# Nanobody mutations against a bacterial phosphomethylpyrimidine kinase

The starting design was a 116-residue nanobody (VHH) that the modelling could not place reliably on its target, a bacterial type-2 phosphomethylpyrimidine kinase (possibly just one domain of it). All structures and binding outcomes below come from computation, and none was measured.

Target sequence: MAHIALTISGSDSGGGAGIQADLKSMSALGVYGASVITAVTAQNTRAVTAVHSIPLDVIEAQIEAVLSDLDVRAMPSWRPMRWAHCGRS

Starting nanobody: EVQLQASGGGLVQAGGSLRLSCAASRSIREMLYFGWYRQAPGKQRELVASILGISLTSYPDSVKGRFAISRDNAENTVYLQMNSLKPEDTAVYYCNTEDNLGEEFWGQGTQVTVSS

The predicted pose of the binder on its target:
């Protein structure tokens, strides 16, 4: 059974960061990737030229849509534990 | 840029309760994430509560069921309700936030001391 992971991040039109980078990494590892978009950026490798923030109620609605249908086994809960991980290297 | 101020710490007996406040210098309506962390002397800072979006909360096992994080957009404040306090909860408590682009902002700490 393929594992399902969720990325919660901004959208990078250039494809090298944000949910785009995360989804590409998940696919490369054979993980089914789902996403929650927190901002839309007009972005390439050189610059971010525009940003549209996503309202929190829409961010929450995306989370609910994903979690109500998909058995997510990996999500950024480790992101809240990020400090502890940084201190272990 | 946002400035955070943690308050509400103090001395409390074991089994008691405290509510910490994290007041923001501007609207928190667009802040994606808030976290509460604690650090005891000689130890690494550890996460004790987080809220992602409006209502997605998370807690480590050491405090789950005893601590509750909440946010109040009207007051530009995030709270940590701490119940059934234990001496091992003694630490300086900090709050932080991330905006929807992932930029982090940290507040100054507030001391919590739990006596046996």

Residues are numbered sequentially along each chain, without an antibody numbering scheme. Mutations always refer to the nanobody.

## Gly53 to Ala, Ser58 to Gln, Leu101 to Ile

This variant outperformed the start in silico and became the best design so far. The nanobody now had a defined position, with CDR2 residues Ala53 and Gln58 against target Glu60 and Trp78, respectively. In CDR3, Ile101 grazed target Ala39, Thr41 and Val51. Alanine may have steadied its loop, being less flexible than glycine, but no single mutation could be credited.

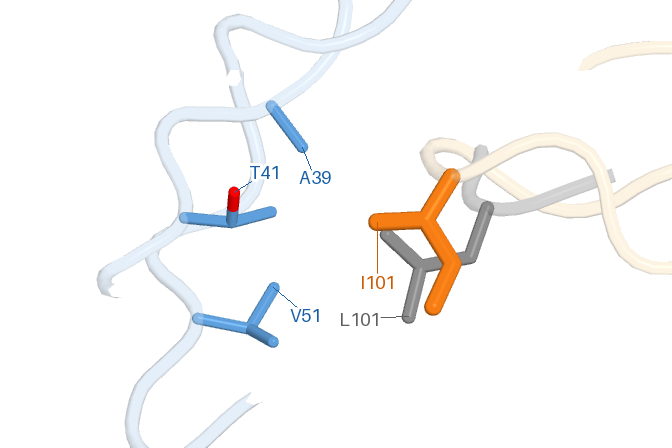
Leu101 to Ile beside target Ala39, Thr41 and Val51, with the old side chain gray, the new one orange and the target blue. These views use one predicted model apiece and draw its polar contacts as dashes; the text counts only contacts that most of the models share.

## Leu32 to Ile, Leu52 to Pro, Asp99 to Ser

The calculation strongly disfavored this combination, which had no reliable placement. Leu32 in CDR1 had rested on target Thr38 and Ile59, and Leu52 in CDR2 on target Ile63 and Trp78, while Asp99 in CDR3 had lacked a consistent partner. Reshaping the leucines plausibly spoiled a hydrophobic fit, and proline may also have distorted CDR2.

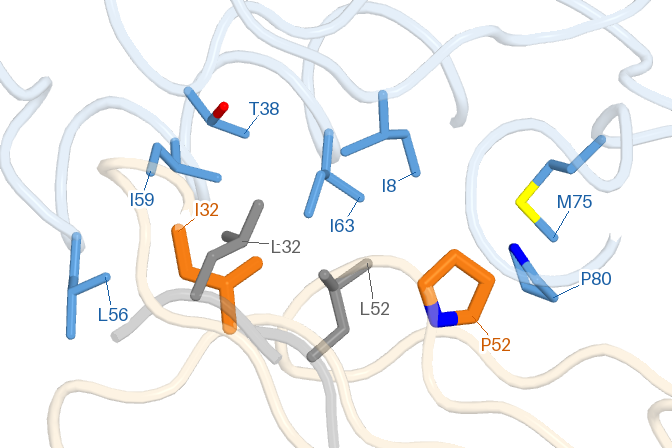
Leu32 to Ile and Leu52 to Pro, among target residues including Thr38, Ile59 and Ile63.

## Met31 to Lys, Leu56 to Ile, Gln58 to Ile

Predicted binding was essentially unchanged, and the mutations were not kept. Lys31 in CDR1 only brushed target Leu56, as methionine had. Ile56 in CDR2 preserved leucine's packing against target Glu60 and Ile63. Ile58 gave up the contact with target Trp78, suggesting that it mattered little.

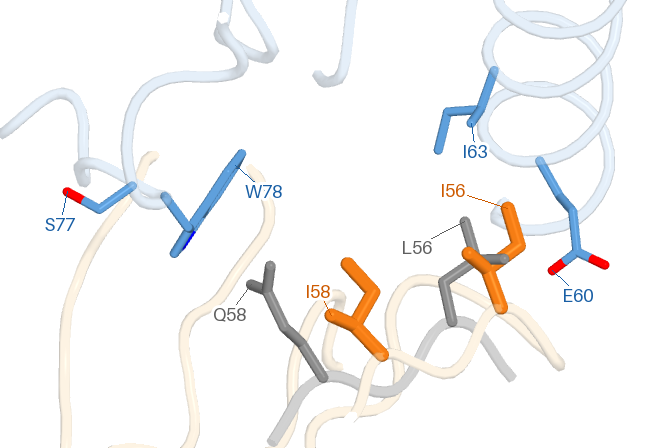
Leu56 to Ile and Gln58 to Ile near target Glu60, Ile63 and Trp78.

## Tyr33 to Phe

This CDR1 mutation made no appreciable difference in silico and was set aside. Tyrosine had touched target Trp78 and Pro80, whereas phenylalanine kept only Trp78. The hydroxyl appeared dispensable.

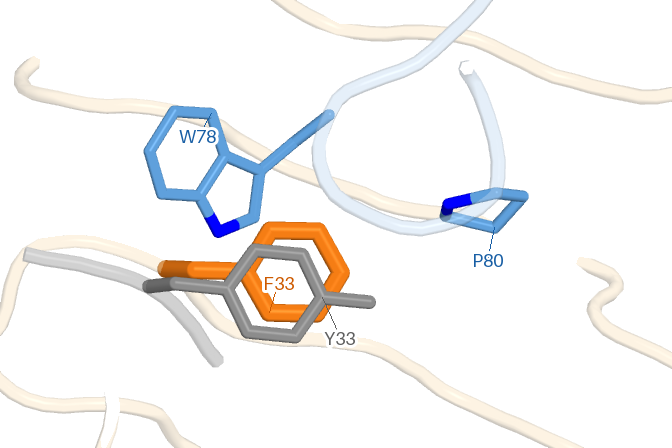
Tyr33 to Phe beside target Trp78 and Pro80.

## Ala53 to Pro

Proline was predicted to diminish binding. Alanine had sat against Glu60 in a target helix, but the variant's position was uncertain. Proline restricts the backbone and removes its amide hydrogen, either of which could have disturbed CDR2.

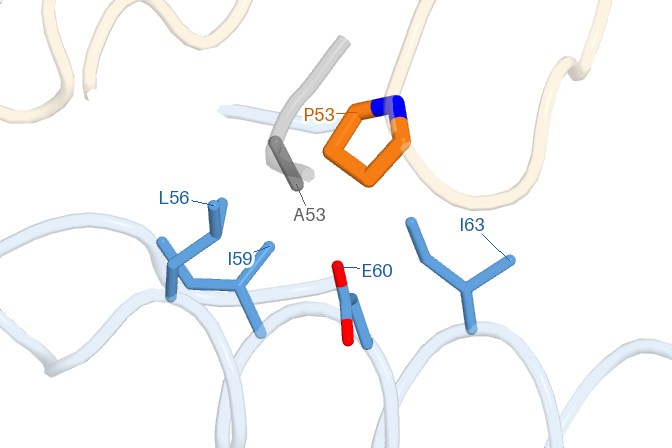
Ala53 to Pro facing target Leu56, Ile59, Glu60 and Ile63.

## Leu32 to Val, Ala53 to Arg, Ile54 to Leu

These mutations underperformed by a wide margin in silico, leaving no dependable binding mode. Besides changing residues that touched target Thr38, Ile59 and Glu60, they replaced Ile54 in CDR2, which had packed against target Leu56 and Asp57 and made a backbone hydrogen bond to Glu60. Arginine could in principle pair with Glu60, but may have been too large for alanine's place. The shorter valine may also have left a gap.

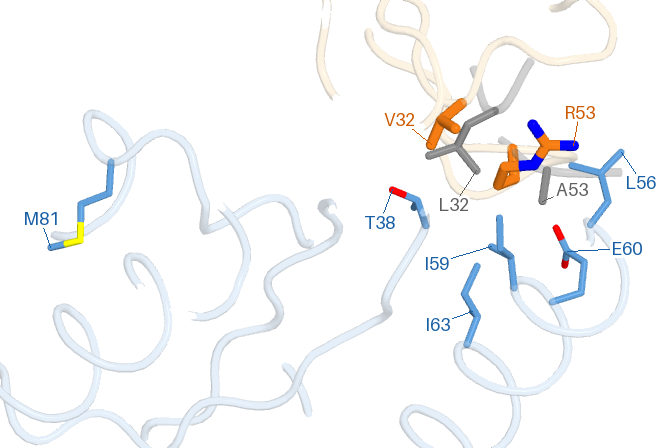
Leu32 to Val and Ala53 to Arg near target Thr38, Leu56, Ile59 and Glu60.

## Leu52 to Phe

The calculation disfavored phenylalanine here. The ring kept leucine's contacts with target Ile63 and Trp78 and added Ile8 and Ile59. Elsewhere, however, nanobody Leu56 left target Glu60, Glu98 lost its salt bridge to target Arg79, and Asn100 lost its backbone hydrogen bond to target Thr38. The extra bulk seemed to be accommodated at the expense of the surrounding interface.

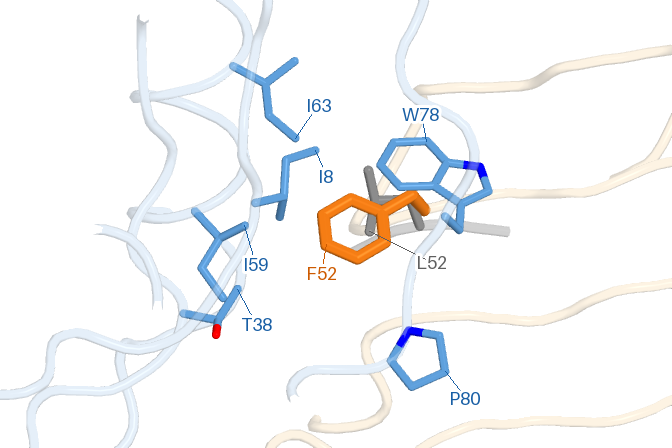
Leu52 to Phe among target Ile8, Ile59, Ile63 and Trp78.

## Ser50 to Tyr, Leu52 to Trp, Glu98 to Asp

Predicted binding fell sharply, and the complex was no longer well defined. Ser50 in CDR2 had made no lasting target contact, while Glu98 in CDR3 had paired with target Arg79. Aspartate shortens that reach, and the new rings may have crowded leucine's site by target Ile63 and Trp78. These effects could not be separated.

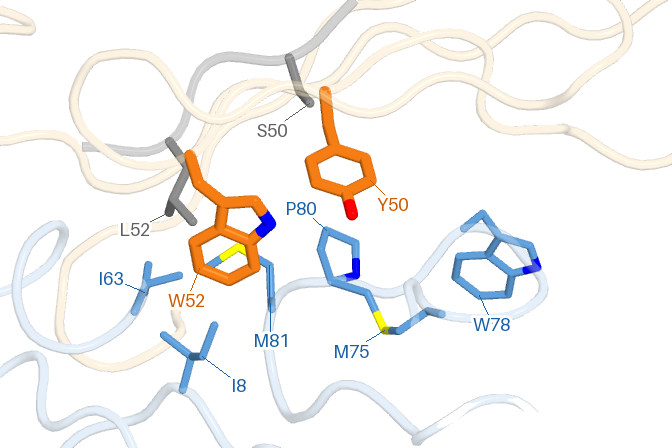
Leu52 to Trp and Ser50 to Tyr near target Ile8, Ile63, Trp78 and Pro80.

## Ile54 to Lys

Lysine underperformed isoleucine in silico. The backbone hydrogen bond to target Glu60 survived, but packing against target Leu56 and Asp57 vanished, and no salt bridge formed with either acidic residue. Nanobody Ser55 also lost its hydrogen bonds to Glu60, and Leu52 traded target Ile63 for Ile8. Isoleucine's packing probably helped hold CDR2 against the helix.

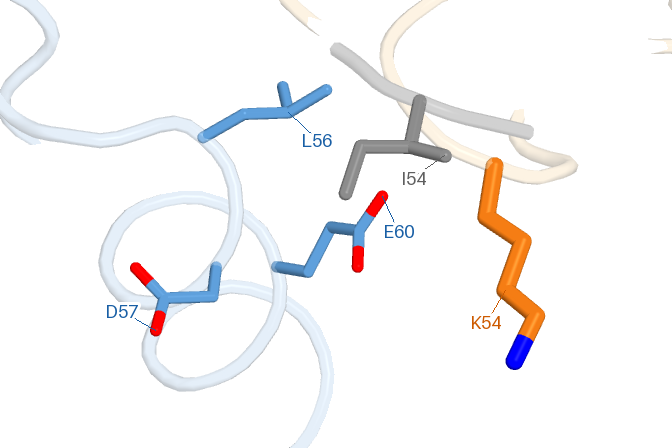
Ile54 to Lys beside target Leu56, Asp57 and Glu60.

## Leu52 to Glu

This single mutation was predicted to diminish binding greatly, and no convincing pose remained. It put a carboxylate where leucine had met target Ile63 and Trp78. Burying a charge among nonpolar side chains is costly, which likely explained the result.

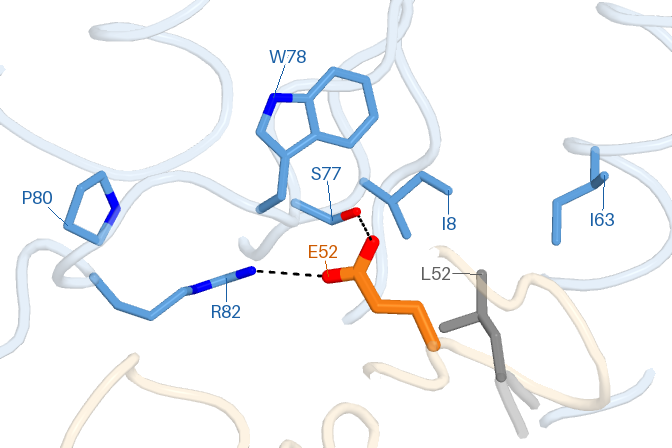
Leu52 to Glu among target residues including Ile8, Ile63 and Trp78.

## Glu30 to Arg, Tyr33 to Arg, Leu52 to Tyr

The variant was heavily disfavored by the calculation and could not be positioned with confidence. Glu30 in CDR1 had only skimmed target Leu56, whereas Tyr33 and Leu52 had both leaned on target Trp78. Trouble with a ring at 52 would fit the earlier phenylalanine result, although the arginines may have contributed.

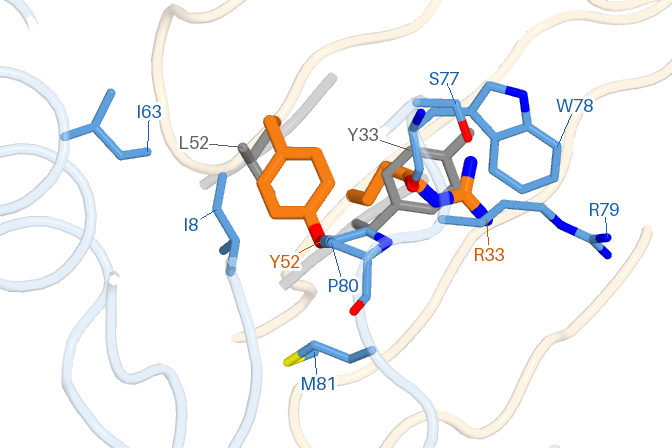
Leu52 to Tyr and Tyr33 to Arg near target Ile63, Trp78, Arg79 and Pro80.

## Gln58 to Phe

In silico, this variant roughly tied with the best design so far and did not replace it. Phenylalanine lost glutamine's contact with target Trp78 and found no stable alternative. The nanobody shifted, with Glu98 gaining a salt bridge to target Arg82 and Glu104 losing one to target Arg79. Position 58 again looked peripheral.

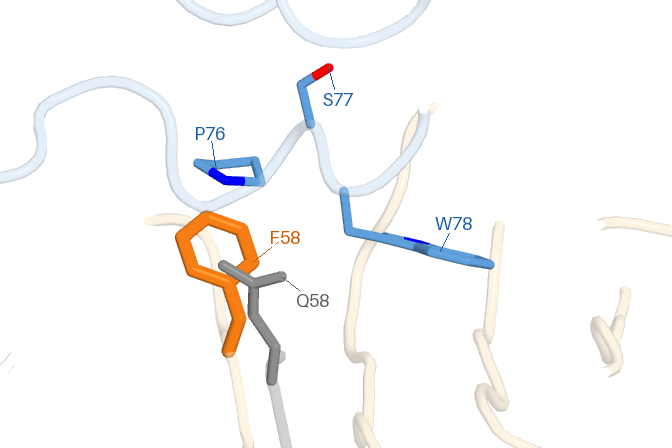
Gln58 to Phe near target Pro76, Ser77 and Trp78.

## Leu52 to Trp, Ala53 to Met, Leu56 to Lys

A large drop in predicted binding followed, along with the loss of a credible pose. The original residues had together covered target Glu60, Ile63 and Trp78. Added bulk at 52 and 53, or a charge beside target Ile63, could each have disrupted that fit.

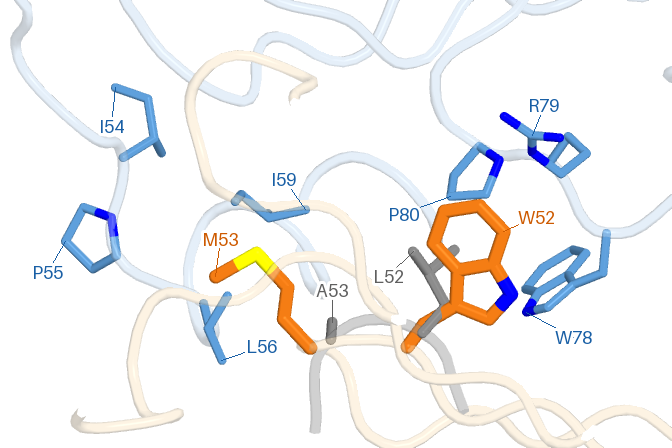
Leu52 to Trp and Ala53 to Met, laid onto the earlier design's pose, near target Leu56, Ile59 and Trp78.

## Ser55 to Phe

The calculation disfavored this CDR2 mutation, and the nanobody's placement became unclear. Serine had hydrogen-bonded to target Glu60 through both backbone and side chain. Phenylalanine has no hydroxyl to offer the carboxylate, and its size may have obstructed the backbone bond too.

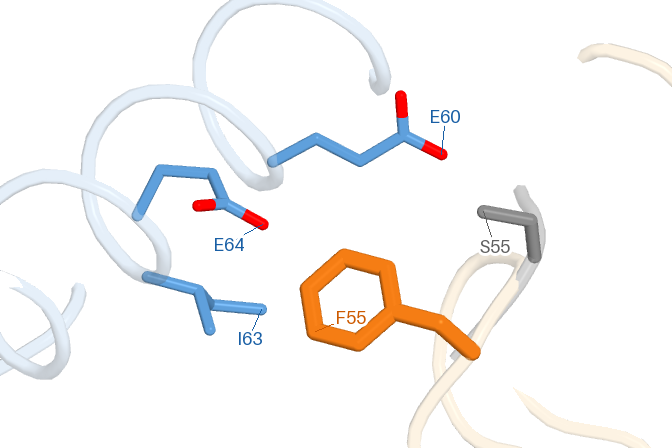
Ser55 to Phe facing target Glu60, Ile63 and Glu64.

## Glu98 to Leu

The prediction hardly moved, so glutamate stayed. Leucine exchanged the salt bridge with target Arg79 for packing against target Pro80. Nanobody Gln58 gained a hydrogen bond to the backbone of target Trp78, while Asn100 lost those to the backbones of target Thr38 and Ile54. The salt bridge was apparently replaceable, perhaps because gains offset losses.

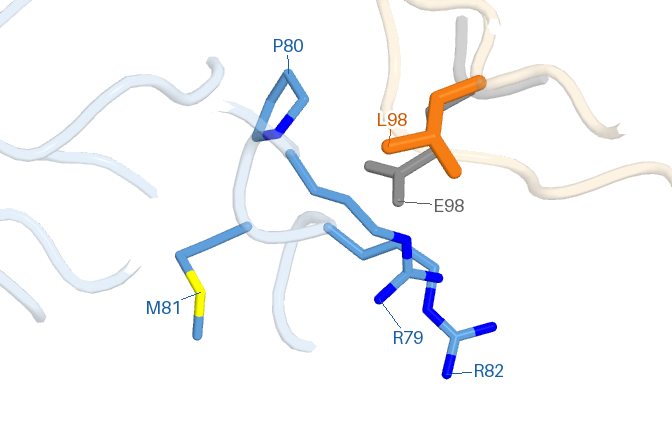
Glu98 to Leu beside target Arg79, Pro80, Met81 and Arg82.

## Leu32 to Phe

Phenylalanine was predicted to boost binding, making this the best design so far. The pose shifted, and the ring kept target Thr38 while exchanging Ile59 for Ile8, on a target strand. A larger, flat hydrophobic group probably filled this site more fully than leucine had.

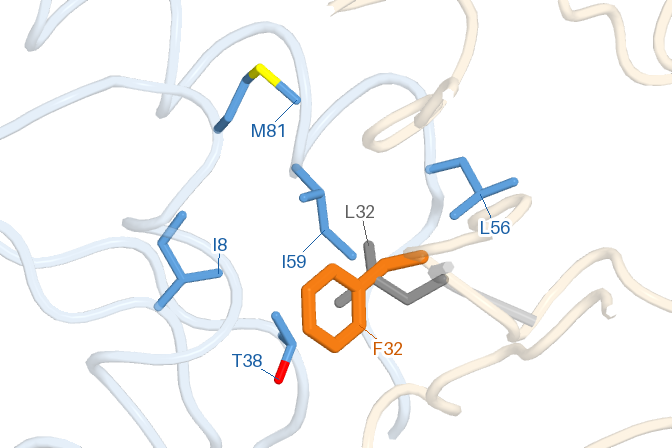
Leu32 to Phe among target residues including Ile8, Thr38 and Ile59.

## Phe32 to Tyr, Asn100 to Met, Gly102 to Phe

This variant underperformed the Phe32 design in silico. The nanobody moved, though Tyr32 still met target Ile8 and Thr38. In CDR3, Met100 kept the backbone hydrogen bond to target Thr38 and packed against Thr38, Ser53, Leu56 and Ile59, but lost asparagine's hydrogen bonds to target Ser53 and the backbones of Thr38 and Ile54. Phe102 reached target Ile8, Ser9, Thr38 and His85, where glycine had made no regular contact. The added packing may not have repaid the lost polar bonds, though the tyrosine hydroxyl or removal of a flexible glycine could also have been responsible.

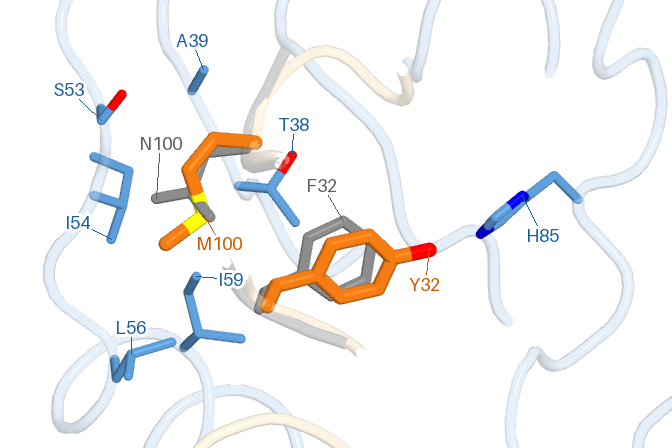
Asn100 to Met and Phe32 to Tyr near target Thr38, Ser53, Ile54 and Ile59.

## Leu56 to Phe

The calculation favored this mutation, and it was added to the Phe32 design. The ring retained leucine's contacts with target Glu60 and Ile63 and extended along the helix to Glu64 and Leu67. Nanobody Ile54 also gained packing against target Glu60. Reach seemed to matter here, since the leucine-sized isoleucine had brought no evident gain in an earlier combination.

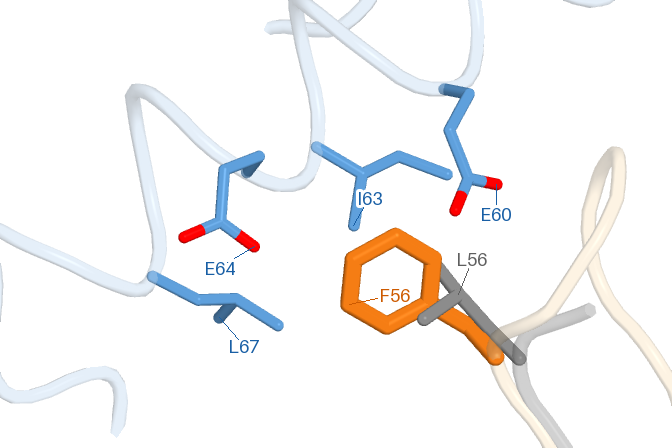
Leu56 to Phe against target Glu60, Ile63, Glu64 and Leu67.

## What the predictions favor against this target

The last variant was the best overall, far outperforming the start in silico with a confidently modelled interface. It carried Leu32 to Phe, Gly53 to Ala, Leu56 to Phe, Ser58 to Gln and Leu101 to Ile.

Final nanobody: EVQLQASGGGLVQAGGSLRLSCAASRSIREMFYFGWYRQAPGKQRELVASILAISFTQYPDSVKGRFAISRDNAENTVYLQMNSLKPEDTAVYYCNTEDNIGEEFWGQGTQVTVSS

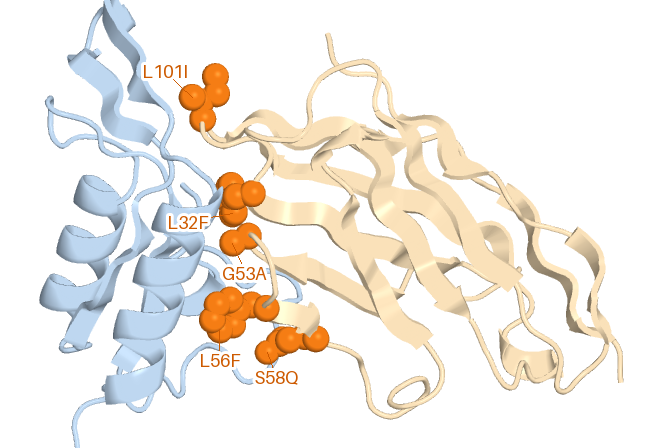
The final complex, with the target pale blue, the nanobody pale orange and the side chains that differ from the start as orange spheres.

The predictions favored a CDR2 fitted closely to the target helix around Glu60. That meant a small alanine at nanobody position 53, isoleucine packing at 54, a hydrogen-bonding serine at 55 and phenylalanine at 56 reaching toward target Leu67. Beside this, Phe32 and Leu52 met target Ile8 in the final model. Both sites suited hydrophobic residues, but a ring was favored at 32 and disfavored at 52.

In CDR3, Asn100 supplied hydrogen bonds to target Thr38, Ser53 and Ile54 and appeared worth keeping, although it was never mutated alone. Nanobody Tyr33 and Glu98 ended up against target Arg82, yet both had tolerated a substitution, as had position 58.

The calculations argued against a negative charge or extra bulk at 52, proline at 53, lysine at 54 and phenylalanine at 55. Large residues at 53 were also suspect, though tested only in combinations. Added contacts were favored when the ring at 56 extended the existing fit, but not when they came with lost hydrogen bonds elsewhere.